The target is an ArsR family transcriptional regulator from Candidatus Lokiarchaeota.

Target sequence (residues written without a prefix): MHRTNMKLENLRLDLLKALSDETRLKLLEFLRHGNEICVCDIEKVFDKTQSTLSRHLKTLTQAGILESRRDGNKKLFKVKDTQIFKLLAVVDNLIKRNERFKKIVELQQKI

Starting antibody Fv (heavy chain H:, light chain L:, each numbered sequentially): VH: QVQLVESGGGVVQPGGSLRLSCAASGFTFSDYNMHWVRQVPGKGLEWVAIIWYDGSNKYYADSVQGRFTISRDNSKKTLFLRMNSLRAEDTAVYYCAKEGEGGNDFDYWGQGTLVTVSS VL: DIQMTQSPSTLSASVGDRVTITCRASQGIYFYLAWYQQKPGKAPKLLIYKAIFLHSGVPSRFSGSGSGTEFTLTITSLQPEDFATYYCQQNEGLFTFGQGTKVEIK

Here is the predicted structure of the unmutated complex.
Amino acid sequence: MHRTNMKLENLRLDLLKALSDETRLKLLEFLRHGNEICVCDIEKVFDKTQSTLSRHLKTLTQAGILESRRDGNKKLFKVKDTQIFKLLAVVDNLIKRNERFKKIVELQQKI
Amino acid sequence: QVQLVESGGGVVQPGGSLRLSCAASGFTFSDYNMHWVRQVPGKGLEWVAIIWYDGSNKYYADSVQGRFTISRDNSKKTLFLRMNSLRAEDTAVYYCAKEGEGGNDFDYWGQGTLVTVSS
Amino acid sequence: DIQMTQSPSTLSASVGDRVTITCRASQGIYFYLAWYQQKPGKAPKLLIYKAIFLHSGVPSRFSGSGSGTEFTLTITSLQPEDFATYYCQQNEGLFTFGQGTKVEIK
Repeated sequence: MHRTNMKLENLRLDLLKALSDETRLKLLEFLRHGNEICVCDIEKVFDKTQSTLSRHLKTLTQAGILESRRDGNKKLFKVKDTQIFKLLAVVDNLIKRNERFKKIVELQQKI
Repeated sequence: QVQLVESGGGVVQPGGSLRLSCAASGFTFSDYNMHWVRQVPGKGLEWVAIIWYDGSNKYYADSVQGRFTISRDNSKKTLFLRMNSLRAEDTAVYYCAKEGEGGNDFDYWGQGTLVTVSS
Repeated sequence: DIQMTQSPSTLSASVGDRVTITCRASQGIYFYLAWYQQKPGKAPKLLIYKAIFLHSGVPSRFSGSGSGTEFTLTITSLQPEDFATYYCQQNEGLFTFGQGTKVEIK
């Protein structure tokens, strides 16, 4: 039960699904360059319940995008590998190839 | 550690030109977007311009669009602001600012250089 | 343009007081807000970024809160070195500063 034979296409799909959510993308922008933080502090900034935020953080962690550790009774989260932001930058560049969106991307790119 | 030192300010007549410089040290200059921010003495802060880390994109406040040009030389770790067609309302202290790790905040500022536009 | 309005414009306080400064955005800016401190004759210093994170070296008596359109900077137990002008700045769409809040000795 500890180990399964993972196919690349399923791992790729899990990663892309984890990124396909407005709240999870905002969480990544929030945690970019940030220290470790608990859901209780994230809740102060996001208009979402703690249970909703915990679910999003779990999804990102299970996809290998975030990592967590316990500090007492708190679970702390941070970005595991900053390469995820290079991936998002490539996404933005692809969107920018459409002239309708080029200026929007140039003005709004956070990553 | 991180240092930003502006120079090139002075007194100039309306319609004149100046070129400001900002020497950077203590960080990898080519990794960060850079900004100019100005402040009329005794007044608030006004953002002026941004240039991306690689020089690829530049944006300006409406008040200076078409008159000011931001540029950078990454090999010399220097930021520039060329100001043309200067007006009295451009009188201000001009700060060089480094964009922070969190993006689009200004984590380090220079001491500023005064530009006075008067007849 | 996203306009930033600070209140109050001037605040008188004593050492040891709890000080609260409010910044309101003309439209939603999520968490894209920073706070700066500026003393006379000096450049601004970053205090807080992304609404709640303390910049390196900033004392823990400073804290930020809020999201969307309303944000608060709080100083618990004001110190003599905290008498200064404070600015908020949004970075959701380009960059706009609040007009500043001067915290002065009572």

All structures and effects described here are computed predictions, and none has been checked by experiment.

## Design 1

What happens when H:E99Q is made in CDR-H3 of the starting antibody?

Result: Computed binding goes up. The change replaces a negative charge with a neutral amide of similar size. Neither side chain makes a steady contact with the target, so the contacts do not explain the gain. This design becomes the current lead.

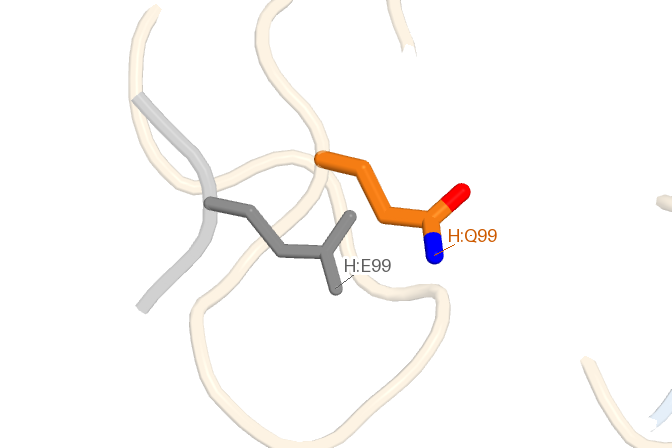
Close-up of H:E99Q, with no target residue near enough to draw; in all close-ups the old side chain is gray, the new one orange and any target residues blue. The close-ups each come from a single predicted structure, whose polar contacts are dashed; the description keeps to bonds found in a majority of the models.

## Design 2

How does the current lead respond to H:N57K/H:G100A/L:N91D, in CDR-H2, CDR-H3 and CDR-L3?

Result: The combination is computed to be unfavorable and is not kept. In the lead, H:N57 hydrogen-bonds to target E106, L:N91 grazes K110, and H:G100 has no steady contact. Lysine might seem a natural partner for E106, and aspartate for K110, but the variant cannot be placed reliably on the target, and no single change can be blamed.

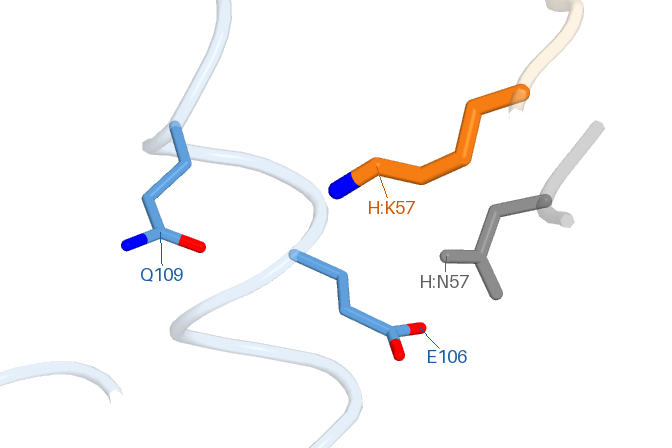
Close-up of H:N57K with target E106 and Q109.

## Design 3

What follows from H:N57S/L:Y32L, which puts smaller side chains in CDR-H2 and CDR-L1?

Result: The pair is predicted to stabilize the complex, and both changes enter the lead. H:S57 keeps the hydrogen bond to E106 with a shorter side chain. L:Y32 had hydrogen-bonded to K26 and rested against K110, whereas L:L32 has no steady contact.

Elsewhere, L:K50 loses its bond to the F30 backbone, but H:N33 and H:Q99 gain hydrogen bonds to the K110 backbone, and the backbone of L:G93 also bonds to K110. Removing the tyrosine may let K110 settle better between the chains, though this design cannot separate the two changes.

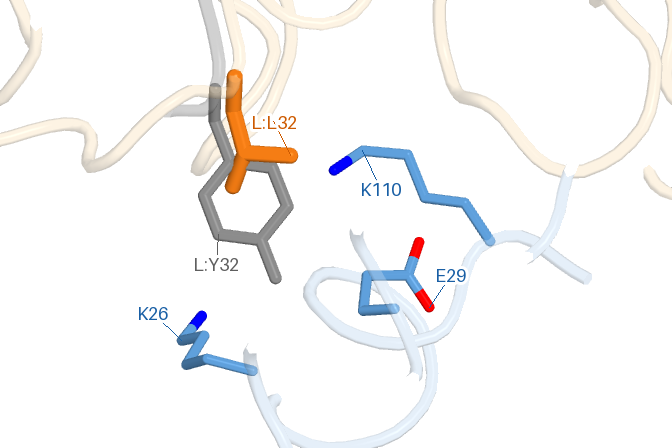
Close-up of L:Y32L with target K26, E29 and K110.

## Design 4

What is the effect of H:G103D/L:F95I, in the two CDR3 loops?

Result: Computed binding goes down sharply, so the lead stays. H:G103 only brushes target H33, while the ring of L:F95 lies against K110. Isoleucine may support the lysine's long hydrocarbon stem less well, or the new charge near H33 may be unwelcome. With no dependable model of this complex, either is possible.

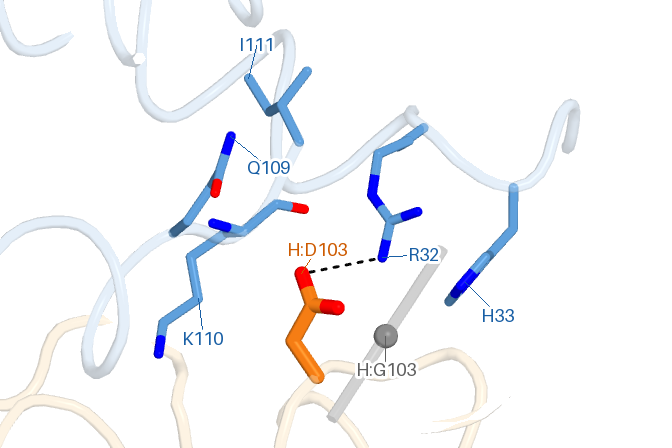
Close-up of H:G103D with target R32, H33, Q109, K110 and I111.

## Design 5

How does L:Y49T/L:L94F fare, with one change in the framework and one in CDR-L3?

Result: This is expected to be a much weaker binder, and it is set aside. In the lead, L:Y49 sits against target H33 and L:L94 against L107. Threonine may be too short to reach the histidine, and phenylalanine may crowd L107. The variant has no trustworthy binding position from which to judge.

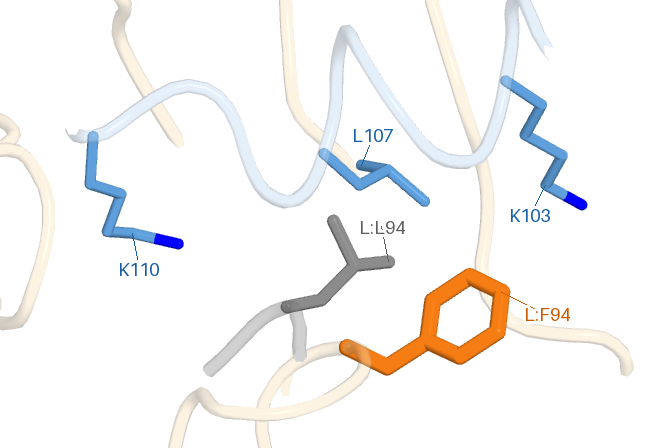
Close-up of L:L94F with target K103, L107 and K110.

## Design 6

What does H:S57G do on its own in CDR-H2?

Result: It is predicted to destabilize the complex greatly, and serine stays. Glycine lacks the hydroxyl that bonds to E106, and it also makes a loop more flexible. Either effect could explain why the antibody no longer finds a well-defined position. Asparagine and serine both supply the hydrogen bond, which suggests that a compact polar side chain suits this spot.

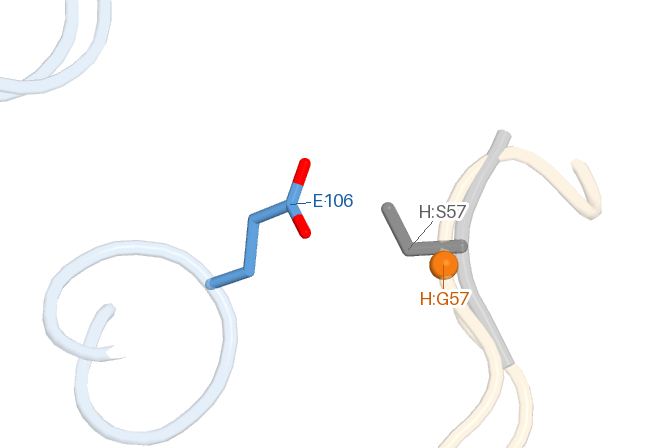
Close-up of H:S57G with target E106.

## Design 7

What comes of H:N33H/H:G103I/L:G93V, which adds bulk to CDR-H1, CDR-H3 and CDR-L3?

Result: The set is computed to be favorable and becomes the current lead. The new histidine, H:H33, preserves the hydrogen bond to the K110 backbone. H:I103 lies against target H33, which glycine hardly reached. L:V93 gives up glycine's backbone bond to K110 and lightly touches L107 and Q108, while L:K50 regains its bond to the F30 backbone. Fuller nonpolar contact may help, but the credit belongs to the group.

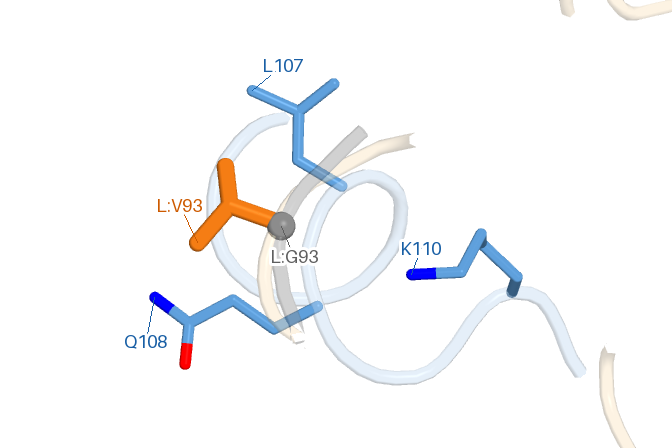
Close-up of L:G93V with target L107, Q108 and K110.

## Design 8

Where does H:S57G/L:F31I/L:I52H, spanning CDR-H2, CDR-L1 and CDR-L2, leave the antibody?

Result: Computed binding falls steeply, and the lead is unchanged. Besides removing the serine that bonds to E106, this alters a largely hydrophobic contact: L:F31 nestles among K26, E29, F30, V45 and F46, and L:I52 meets F30 and V45. A smaller residue and a more polar one could both fit this patch poorly. However, the variant's placement is uncertain, and H:S57G was very costly alone, so little can be concluded about the light-chain changes.

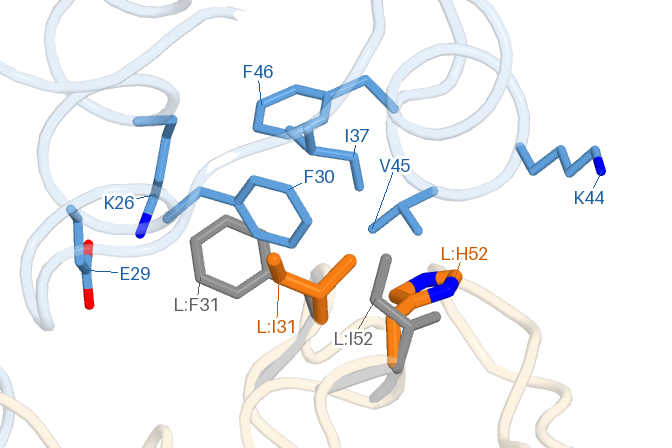
Close-up of L:F31I/L:I52H, with the variant laid onto the earlier design's pose, showing target K26, E29, F30, I37, K44, V45 and F46.

## Design 9

What if H:Q99K/L:K50F adds a lysine to CDR-H3 and removes one from CDR-L2?

Result: The pair is computed to be strongly unfavorable and is dropped. H:Q99 bonds to the K110 backbone, and a lysine there could bring like charges together. L:K50 rests on F30 and bonds to the backbone of E29 and F30, bonds that a phenylalanine side chain cannot make. Both explanations are tentative, since no reliable complex emerges.

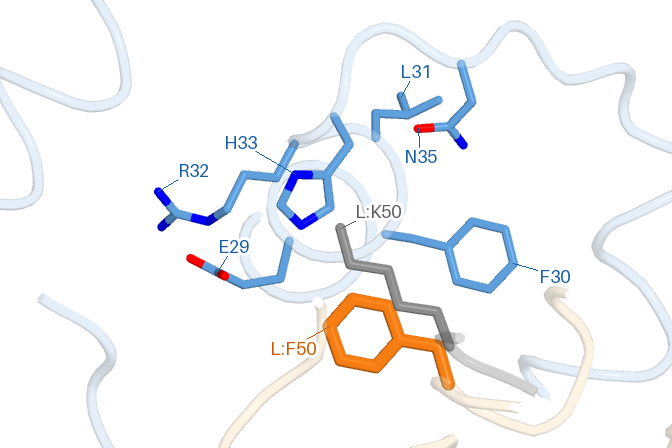
Close-up of L:K50F with target E29, F30, L31, R32, H33 and N35.

## Design 10

How do two charge reversals in the CDR3 loops, H:E101K/L:E92K, play out?

Result: The design is expected to be a stronger binder and takes over as the lead. H:101 bonds to target H33 through its backbone both before and after the change. L:92 remains in faint contact with L107, Q108 and K110 and no longer brushes K26. No new salt bridge appears at either position, and the contacts leave the gain unexplained.

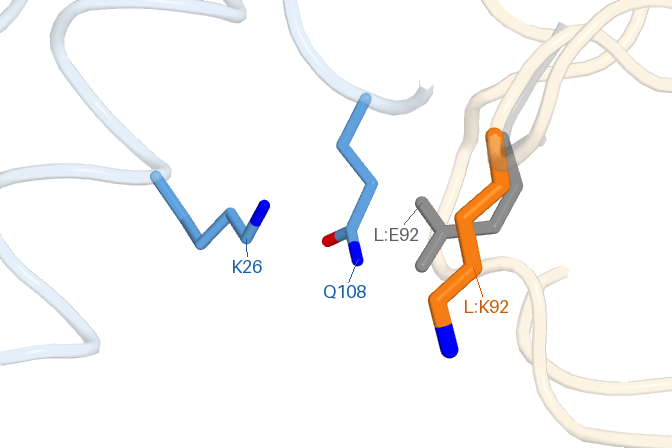
Close-up of L:E92K with target K26 and Q108.

## Design 11

What happens when L:L32Y restores the original CDR-L1 tyrosine?

Result: Computed binding goes down, so leucine is retained. The tyrosine touches K110, where leucine has no steady contact, but the backbone-to-backbone hydrogen bond between L:L94 and L107 disappears. The larger ring may shift how this end of the target sits against CDR-L3. This single change supports a role for leucine in design 3, and shows that an added contact can come at a cost elsewhere.

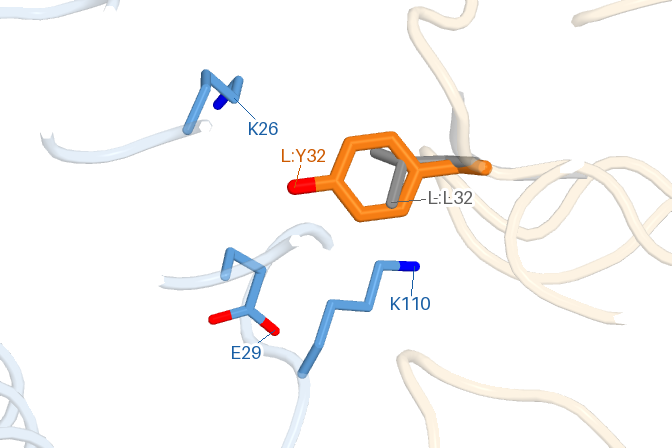
Close-up of L:L32Y with target K26, E29 and K110.

## Design 12

What is the outcome of trimming side chains in CDR-H2 and CDR-L1 with H:Y59F/L:F31V?

Result: The changes are predicted to destabilize the complex severely, and neither is kept. H:Y59 lies along K103, E106 and L107 and hydrogen-bonds to E106, while phenylalanine keeps the ring but lacks the hydroxyl. Valine probably covers much less of the patch around F30, V45 and F46 than L:F31 does. The variant's position is unresolved, and the loss could come from either change or both.

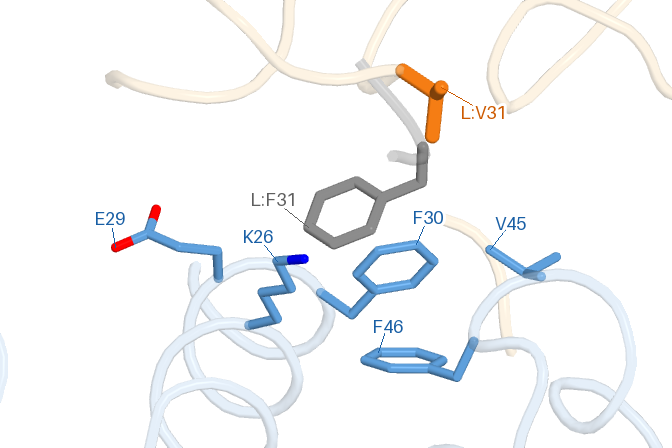
Close-up of L:F31V with target K26, E29, F30, V45 and F46.

## Design 13

Does L:Y30D, in CDR-L1, make a difference?

Result: Computed binding is about the same, and the lead stays. Tyrosine leans against K26, and aspartate keeps that contact while adding a salt bridge. The charge pair may only offset the lost ring and the cost of drawing charged groups away from water.

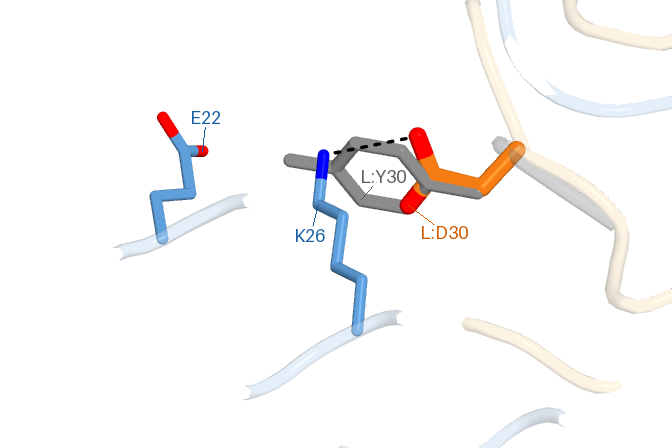
Close-up of L:Y30D with target E22 and K26.

## Design 14

What about L:Y30D/L:A51V, which pairs that aspartate with a change in CDR-L2?

Result: Together they are computed to be favorable, giving a new lead. L:D30 again forms the salt bridge with K26, and L:51 has no steady target contact as either alanine or valine. Its neighbor L:K50 now touches and hydrogen-bonds to target H33. Meanwhile, hydrogen bonds are lost from the H:K101 backbone to H33, from L:Y49 to N35, and from L:S67 to the V45 backbone.

Since L:Y30D alone made little difference, valine appears responsible, by itself or in concert with the aspartate, perhaps by adjusting CDR-L2.

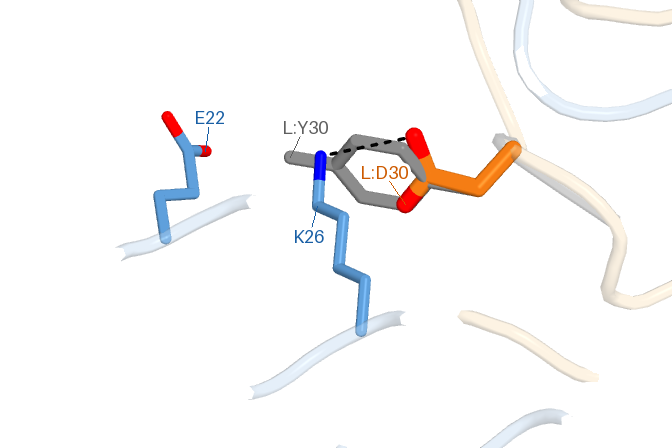
Close-up of L:Y30D with target E22 and K26.

## Design 15

How does the lead take L:K92S in CDR-L3?

Result: Computed binding is essentially unchanged, and lysine remains. Both residues only skim L107, Q108 and K110. A positive charge therefore seems unnecessary here, and the gain in design 10 may have come from removing this position's glutamate or from H:E101K.

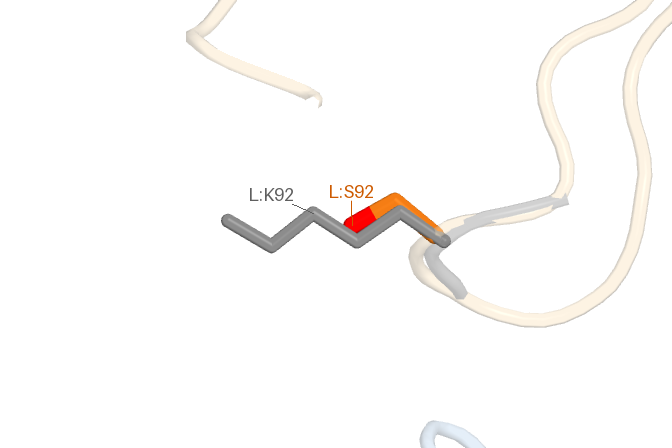
Close-up of L:K92S, with no target residue near enough to draw.

## Design 16

What results from L:K50H/L:F95Q, in CDR-L2 and CDR-L3?

Result: This is expected to be a weaker binder, and the lead holds. L:H50 still touches F30 but loses lysine's hydrogen bonds to the E29 backbone and H33. L:Q95 lacks phenylalanine's contact with K110, and H:H33 and H:W52 lose their hold on K110 too.

In exchange, L:L32 touches K110, and the bonds from the H:K101 backbone to H33 and from L:Y49 to N35 return. These apparently fail to compensate, although the share of each change in the loss is unknown.

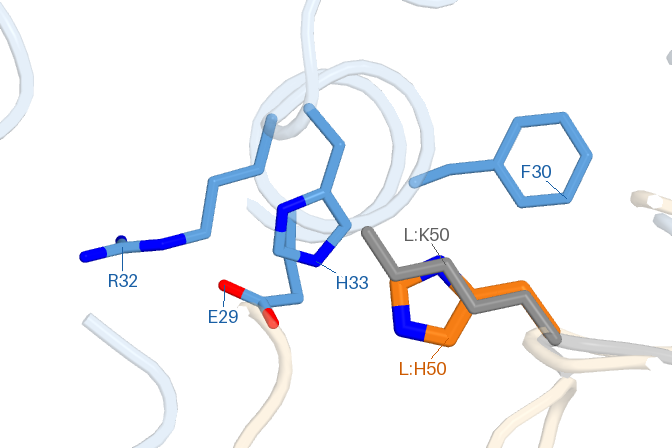
Close-up of L:K50H with target E29, F30, R32 and H33.

## What the predictions favor

The best overall is design 14, which carries H:N33H/H:N57S/H:E99Q/H:E101K/H:G103I and L:Y30D/L:Y32L/L:A51V/L:E92K/L:G93V. Its interface is modelled with confidence, and it is expected to be a much stronger binder than the starting antibody.

Final sequence: VH: QVQLVESGGGVVQPGGSLRLSCAASGFTFSDYHMHWVRQVPGKGLEWVAIIWYDGSSKYYADSVQGRFTISRDNSKKTLFLRMNSLRAEDTAVYYCAKQGKGINDFDYWGQGTLVTVSS VL: DIQMTQSPSTLSASVGDRVTITCRASQGIDFLLAWYQQKPGKAPKLLIYKVIFLHSGVPSRFSGSGSGTEFTLTITSLQPEDFATYYCQQNKVLFTFGQGTKVEIK

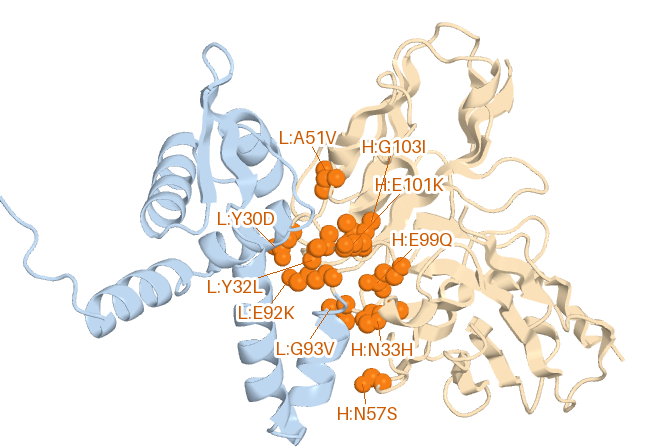
The whole final complex, with the target pale blue, the binder pale orange and the side chains that differ from the start as orange spheres.

Near the target's C-terminus, the predictions favor enclosing K110. Aromatic H:H33, H:W52 and L:F95 lie against it, H:H33 and neutral H:Q99 bond to its backbone, and the L:N91 backbone adds a hydrogen bond. Nearby, E106 takes hydrogen bonds from the hydroxyls of H:S57 and H:Y59, and L107 meets nonpolar L:L94.

On the patch around F30, V45 and F46, the favored design uses aromatic or hydrophobic side chains at L:F31, L:I52 and L:F53. Beside them, the long L:K50 reaches the E29 backbone and target H33, which also meets L:Y49 and H:I103. Valine is preferred at L:51, at least alongside L:D30, whereas L:30 accepts tyrosine or aspartate and L:92 accepts lysine or serine.

The clearest things to avoid are glycine at H:57 and tyrosine at L:32, each computed to be unfavorable on its own. The predictions also caution against shrinking L:F31, L:Y49 or L:F95, replacing L:K50 or removing the hydroxyl of H:Y59, though that evidence comes only from combined changes.